The starting design is a nanobody set against a ParB-like nuclease domain-containing protein.

Target sequence: MAERKINTEIWLKNPRHSNYPAAADYLDLLLPRSRVQKIVAELKKEKTVLKKAKDILRASQLPLLPPENIHVKENIAKVKSGKKLSPVLLVRSERLIIADGYHRVCSIYYLSEDFDIPCRITDNR

Starting nanobody: QVQLVESGGGLVQTGGSLRLSCAASGRTFSEYDMGWFRQAPGKEREFVSSILAANGLTFYANSVKGRFTISRDNAKNTVYLQMNSLKAEDTAVYYCAADRNLGGLFNVPESYDYWGQGTQVTVSS

Modelled complex:
């Protein structure tokens, strides 16, 4: 069977260093600090996997932001200009938490709802 | 400014192939994202395929994915649409379009500033 691969014309292979503190800042709103520290450490160790933009939105129950959203537009412009997007950070909980990359998921959804998004995923434990 | 002229349309049997060409005039062809759209009688113009200027990434409507291939030749100021395994529902006027706006979606007609006059493709059983 053919292996699905990260589209390296759109995506970095690994999340940027700055995405982990951003994910931690968001997770601090939802979880105790000790839990957040464990989750972020596990995300750094996880392998990157591919998930479809539409499935991430549905599992998270978050709305699709409009294409006029300034961050959505900026991400689309990055793709069109040949700049690369950082993989998304996800946490499994009662619903999927998008710890970092919500605007990137929305942006890619507008390009195709079936597009694969490289992400790292860990459990909320 | 860019002017676009499509060619290569015609009558073809189901299962057949056609190759459309779009010749662009103007000095900055290499800077434009290029798209193919189509319009059947009584329907809205719909996205078929696009190819980005900066990185050569290609995108396809789900209805044509795996059957159509877009390509560009910047030396010849030309974009192509290879259409294989044609079906009756592919019958339409096919339009070439060009866009330089990095913030706009490449799969909607409203993002494109320049359009060709169209070439008819008719697929018969």
């Amino acid at each position: 069977m053919a292996e699905r691969k990260i589209n390296t014309e759109i995506w970095l292979k690994n999340p940027r260093h700055s995405n982990y503190p951003a994910a931690a800042d968001y997770l601090d709103l939802l979880l105790p600090r000790s839990r957040v520290q464990k989750i972020v450490a596990e995300l750094k160790k996880e392998k990157t996997v591919l998930k479809k933009a539409k499935d991430i939105l549905r599992a998270s129950q978050l709305p699709l932001l409009p294409p006029e959203n300034i961050h959505v537009k900026e991400n689309i412009a990055k793709v069109k200009s040949g700049k690369k997007l950082s993989p998304v950070l996800l946490v499994r909980s009662e619903r999927l938490i998008i710890a970092d990359g919500y605007h990137r998921v929305c942006s890619i959804y507008y390009l195709s709802e079936d597009f694969d998004i490289p992400c790292r995923i860990t459990d909320n434990r | 400014q860019v002017q676009l002229v499509e060619s290569g349309g015609g009558l073809v049997q189901t299962g057949g192939s056609l190759r459309l060409s779009c010749a662009a005039s103007g000095r900055t062809f290499s800077e434009y994202d290029m798209g193919w759209f189509r319009q059947a009688p009584g329907k809205e113009r719909e996205f078929v395929s696009s190819i980005l200027a900066a990185n050569g990434l290609t995108f396809y409507a789900n209805s044509v994915k795996g059957r159509f291939t877009i390509s560009r030749d910047n030396a010849k100021n030309t974009v192509y649409l290879q259409m294989n395994s044609l079906k009756a529902e592919d019958t339409a006027v096919y339009y070439c379009a060009a866009d330089r706006n990095l913030g706009g979606l490449f799969n909607v007609p409203e993002s494109y500033d320049y359009w060709g006059q169209g070439t008819q493709v008719t697929v018969s059983s």

Residues are numbered sequentially along each chain, not by an antibody scheme. Every structure and outcome here is a prediction, with no affinity measurement behind it.

The binder's loops gather around target K80, a helix residue. D33 in CDR1 and D99 in CDR3 form salt bridges with it, and the backbone of CDR3 adds hydrogen bonds. CDR2 lies along target V79 to G82 and reaches E9, I10 and F115, while CDR3 also covers target I76, A77, Y110 and L111. This design is the current lead at the outset.

## Trial 1

Q: How does L57I, in CDR2, fare?

A: It is computed to be unfavorable and is dropped. L57 rests against target loop residues E9 and I10, and the variant cannot be placed reliably. Isoleucine branches closer to the backbone, which may fit this spot poorly.

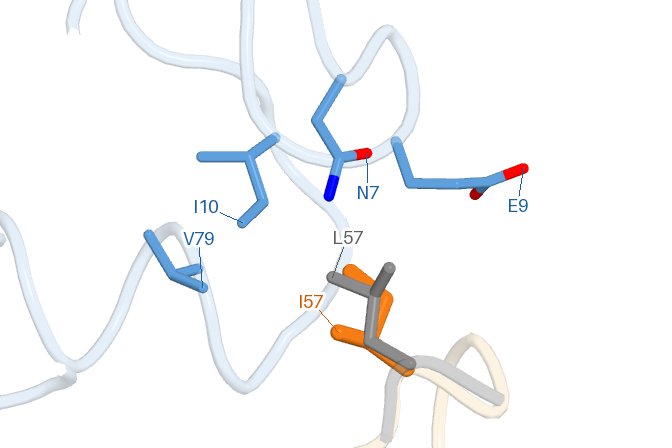
L57I, with the old side chain gray, the new one orange and target N7, E9, I10 and V79 blue. Throughout, dashed lines are the polar contacts of just the one model drawn; the discussion ignores those that don't recur across predictions.

## Trial 2

Q: What follows from N101F+G103E, in CDR3?

A: The pair is computed to be unfavorable, so the current lead stays. N101 hydrogen-bonds to target K80 through its backbone, and G103 skims target K73, I76 and A77. The variant's pose is uncertain. Glutamate might crowd the helix, but either mutation could be responsible.

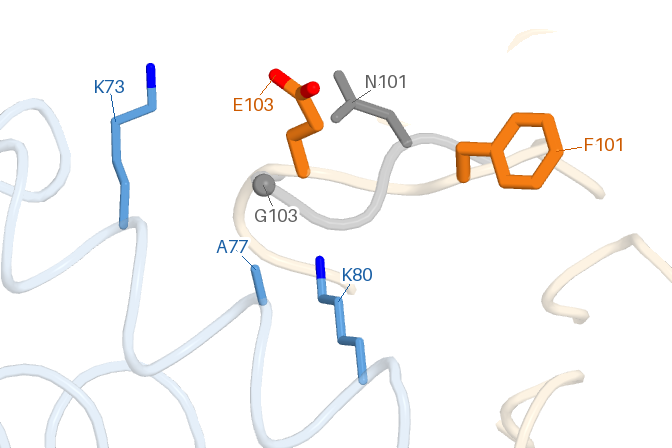
N101F+G103E with target K73, A77 and K80.

## Trial 3

Q: What does D33N do in CDR1?

A: It is computed to be about neutral and is not kept. The salt bridge to target K80 fades to a light touch, and binder L105 leaves target I76. This charge seems dispensable, perhaps because binder D99 still pairs with the lysine.

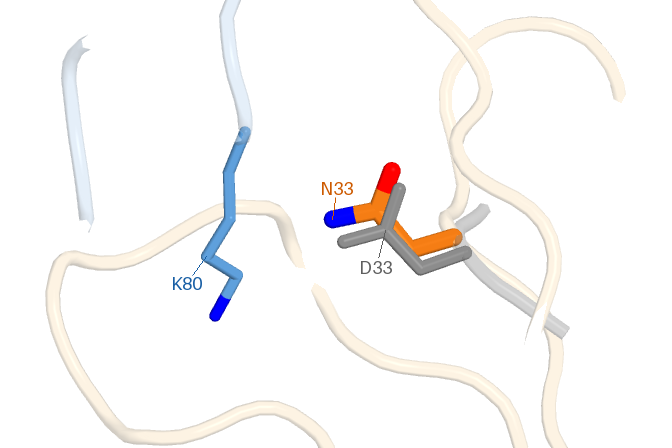
D33N beside target K80.

## Trial 4

Q: How does L57F+F59Y, in CDR2, compare?

A: The change is computed to be unfavorable and is discarded. L57 meets target E9 and I10, and F59 lies against target F115. No dependable pose emerges afterward. The larger ring at 57 or the added hydroxyl at 59 may disturb this largely nonpolar patch.

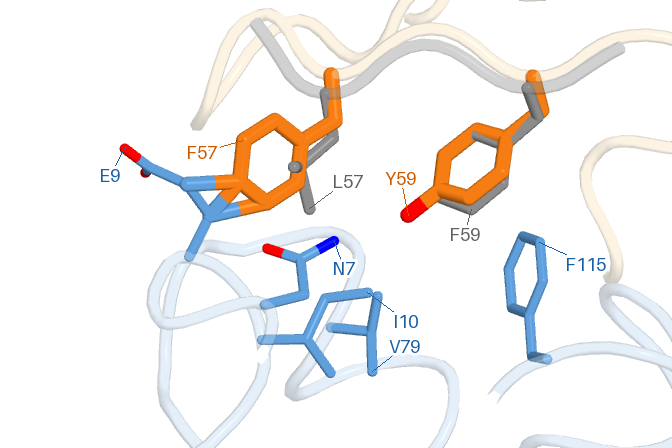
L57F+F59Y with target N7, E9, I10, V79 and F115.

## Trial 5

Q: What about L52A+N107Y, spanning CDR2 and CDR3?

A: Computed to be strongly unfavorable, this pair is set aside. L52 leans on target K80, and N107 hydrogen-bonds to the backbone of target Y110. The variant has no trustworthy placement. Alanine could leave a gap and tyrosine could spoil the bond, but their effects cannot be separated.

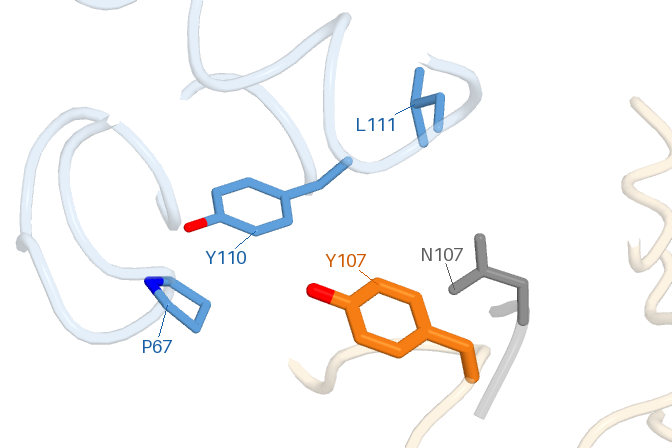
N107Y with target P67, Y110 and L111.

## Trial 6

Q: What happens with L52H alone?

A: It is computed to be strongly unfavorable, and the current lead stands. Leucine's packing against target K80 gives way to an unresolved pose. Lysine has a long hydrocarbon stem, which probably prefers a nonpolar neighbor to histidine's polar ring.

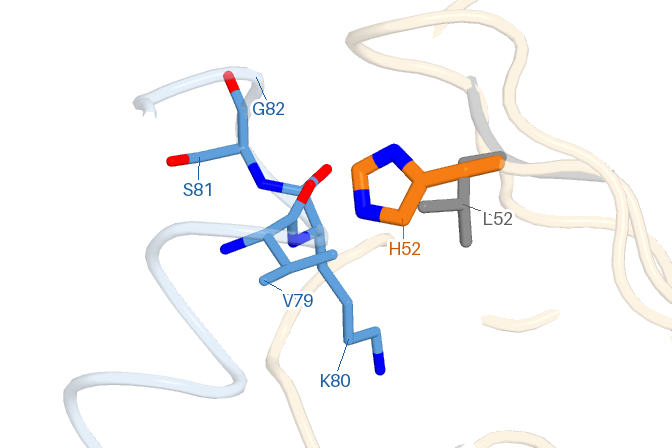
L52H laid onto the earlier design's pose, with target V79, K80, S81 and G82.

## Trial 7

Q: How does N101D, in CDR3, turn out?

A: It is computed to make little difference and is not adopted. Both residues hydrogen-bond to target K80 through the binder's backbone, which may be why the added charge matters so little.

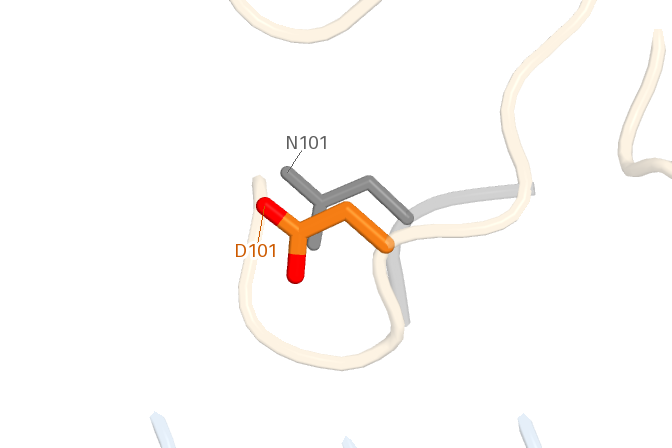
N101D, with no target residue near enough to draw.

## Trial 8

Q: What is the effect of L52F?

A: It is computed to be favorable and becomes the current lead. F52 keeps the contact with target K80 and also reaches L111. Binder N55 gains packing on target E9, as does binder F59 on target L111. CDR3 loosens: N101 loses its bond to target K80, L102 its packing there, and L105 its contact with target I76. The broad nonpolar ring seems to fill the space well enough to outweigh those losses.

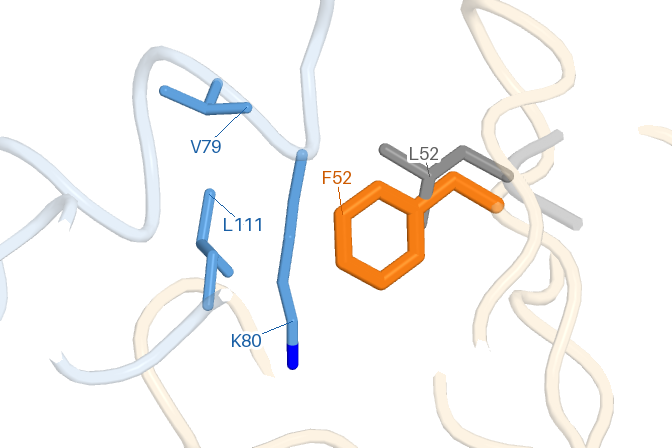
L52F with target V79, K80 and L111.

## Trial 9

Q: What comes of D33N+A53S, in CDR1 and CDR2?

A: The pair is computed to be favorable, and both mutations are carried forward. Position 33 only grazes target K80 before and after. S53 now brushes that lysine, where alanine had no steady contact. D33N was neutral earlier, which hints at the serine, but the background differed and such faint contacts explain little.

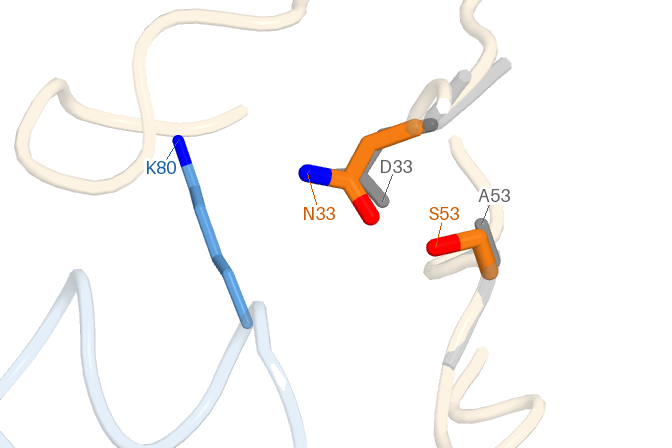
D33N+A53S beside target K80.

## Trial 10

Q: Where does F52Q+D99E leave the design?

A: The result is computed to be strongly unfavorable and is dropped. Q52 hardly reaches target K80 and gives up L111, while E99 preserves the salt bridge to target K80. Binder N101 regains its backbone bond to that lysine, and binder N55 loses its packing on target E9. Removing the ring is the likelier cause, though it is not tested alone.

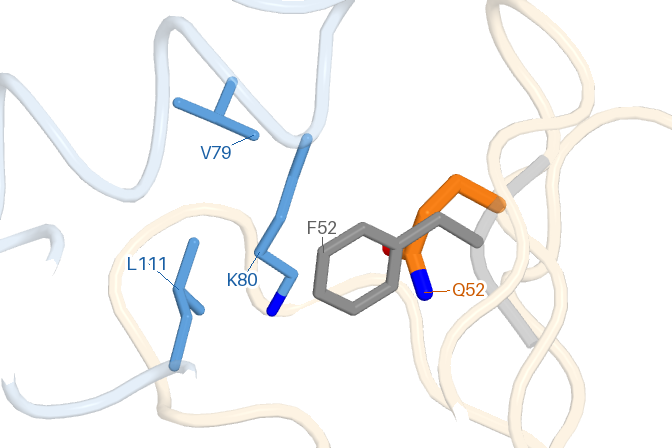
F52Q with target V79, K80 and L111.

## Trial 11

Q: How does A54G+L102G, in CDR2 and CDR3, fare?

A: It is computed to be favorable and takes over as the current lead. A54 rested on target S81, whereas G54 forms a backbone-to-backbone hydrogen bond with target K80. L102 by now only grazed target K73, whereas G102 bonds to K80 through its backbone. Binder S53 also bonds to that lysine's backbone, and binder F52 gains target V79. Glycine's small size and flexibility may let the loops settle closer, though neither mutation can be credited separately.

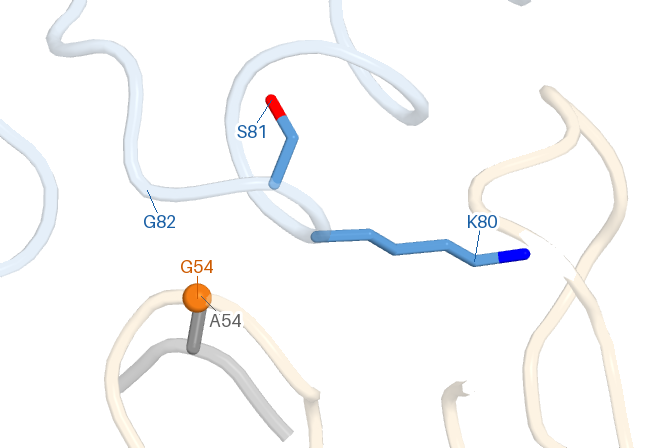
A54G with target K80, S81 and G82.

## Trial 12

Q: What does L57E+L105N do?

A: It is computed to be strongly unfavorable and is not kept. L57 covers target I10, and L105 in CDR3 sits against target P67 and Y110. The variant cannot be positioned with confidence. Polar replacements probably suit these surfaces poorly, and glutamate may also be repelled by target E9.

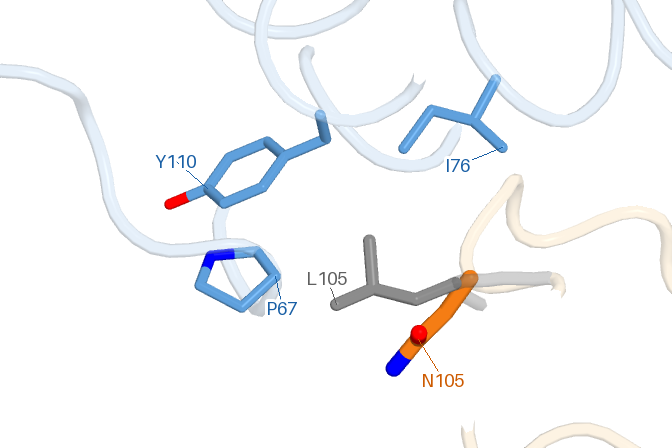
L105N laid onto the earlier design's pose, with target P67, I76 and Y110.

## Trial 13

Q: How does N55Q+F106L, in CDR2 and CDR3, compare?

A: The pair is computed to be strongly unfavorable, leaving the current lead in place. Q55 still meets target E9 but loses asparagine's hydrogen bond to the backbone of target V79. L106 still touches target L111. New contacts, from binder S53 and N101 to target K80 and from binder L57 to target E9, do not compensate. The longer amide may overshoot its partner, or leucine may cover less surface than the ring.

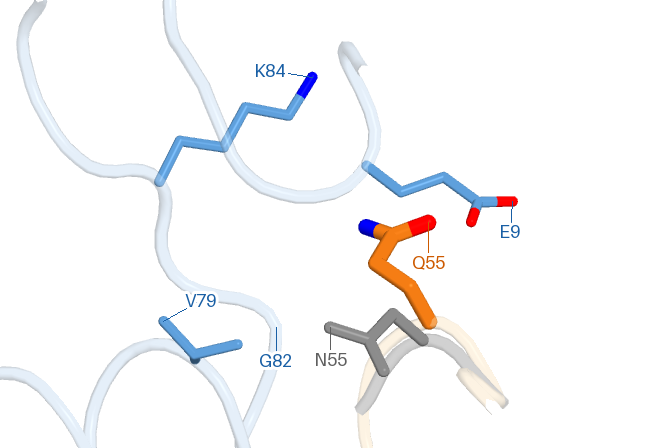
N55Q with target E9, V79, G82 and K84.

## Trial 14

Q: What follows from F52D+G102L?

A: Computed to be strongly unfavorable, the pair is discarded. F52 lies against target V79, K80 and L111, and the G102 backbone bonds to that lysine. No reliable pose remains. Earlier leads tolerated L102, so suspicion falls more on the charge placed in a nonpolar site, although both mutations may contribute.

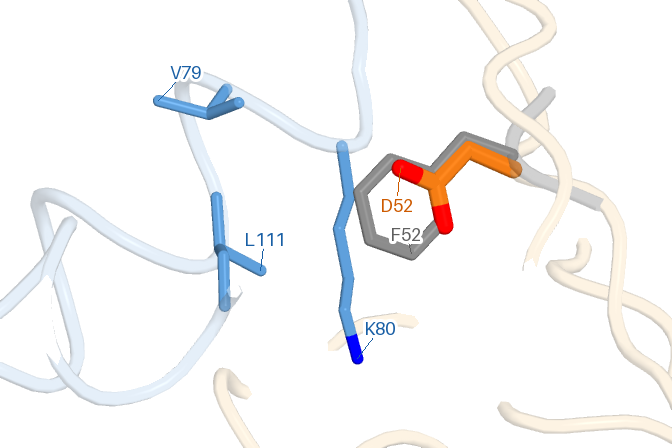
F52D with target V79, K80 and L111.

## Trial 15

Q: What happens with L57W?

A: It is computed to be strongly unfavorable and is set aside. Tryptophan keeps leucine's contact with target I10 and adds F115, but binder N55 loses its packing on target E9. The bulky ring may displace its neighbors, though the contacts alone hardly explain so large a penalty.

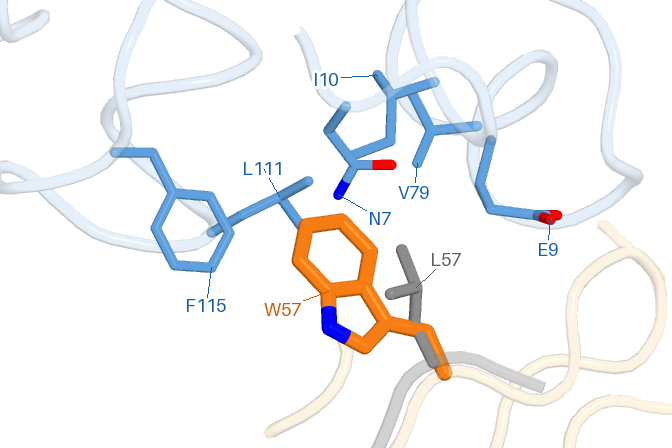
L57W with target N7, E9, I10, V79, L111 and F115.

## Trial 16

Q: How does F59G turn out?

A: The mutation is computed to be unfavorable and is dropped. F59 lies across target L111 and F115, while glycine holds no lasting contact. Binder F52 also loses target V79, suggesting that the ring at 59 supports nearby packing as well as covering its own patch.

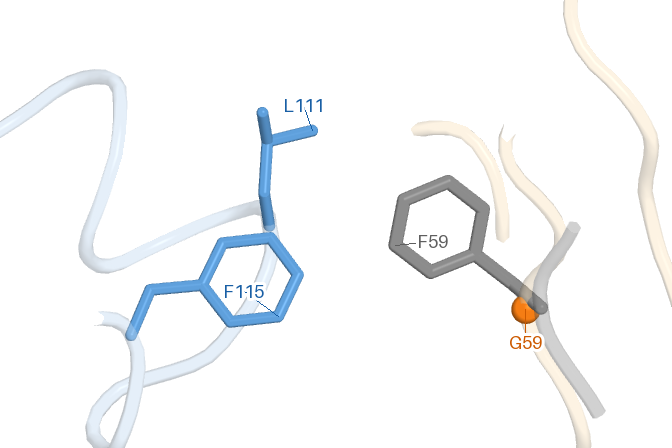
F59G with target L111 and F115.

## Trial 17

Q: What is the effect of N33D+D99E?

A: The pair is computed to be roughly neutral, so the current lead remains. Position 33 still rests against target K80, and E99 keeps the salt bridge. Either acid appears to serve at 99, which points further toward F52Q as the problem in trial 10.

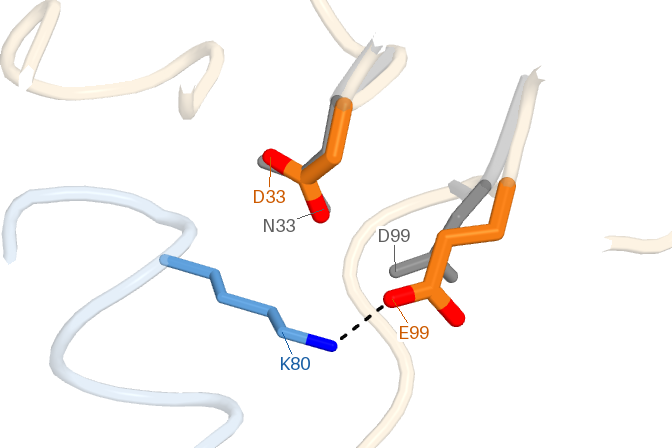
N33D+D99E beside target K80.

## The resulting design

The best design is the one from trial 11, carrying D33N+L52F+A53S+A54G+L102G. It is computed to be far more favorable than the start, and its interface is predicted with confidence.

Final sequence: QVQLVESGGGLVQTGGSLRLSCAASGRTFSEYNMGWFRQAPGKEREFVSSIFSGNGLTFYANSVKGRFTISRDNAKNTVYLQMNSLKAEDTAVYYCAADRNGGGLFNVPESYDYWGQGTQVTVSS

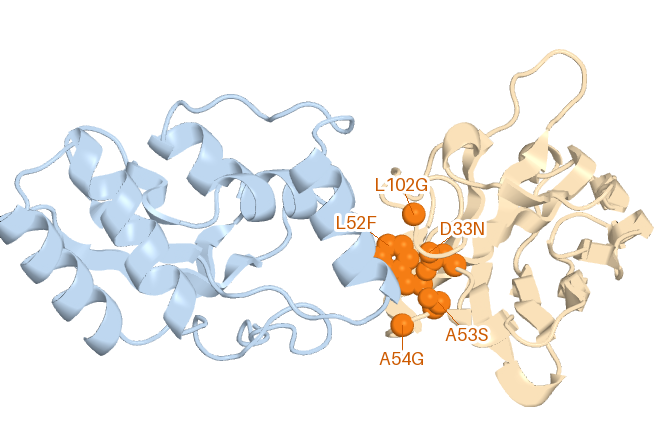
The whole final complex, with the target pale blue, the binder pale orange and side chains that differ from the start as orange spheres.

## What this target wants

The predictions favor a binder that surrounds target K80. An acid at 99 pairs with its charge, the backbones of G102 and G104 hydrogen-bond to it, and the small S53 and G54 engage its backbone. Phenylalanine is the best residue tried at 52, spanning target V79, K80 and L111. Binder positions 33 and 101 appear to accept either asparagine or aspartate.

Around that center, the predictions favor keeping N55 for its bond to the target V79 backbone, along with a nonpolar rim: L57 on target I10, F59 on target L111 and F115, L105 on target P67 and Y110, and F106 on target L111. The evidence for 53, 54, 55, 99, 102, 105 and 106 comes only from paired mutations, and 104 was never varied. The changes to avoid, on these predictions, are small, polar or charged residues at 52, bulkier or differently branched residues at 57, loss of the ring at 59, and polar replacements along the rim.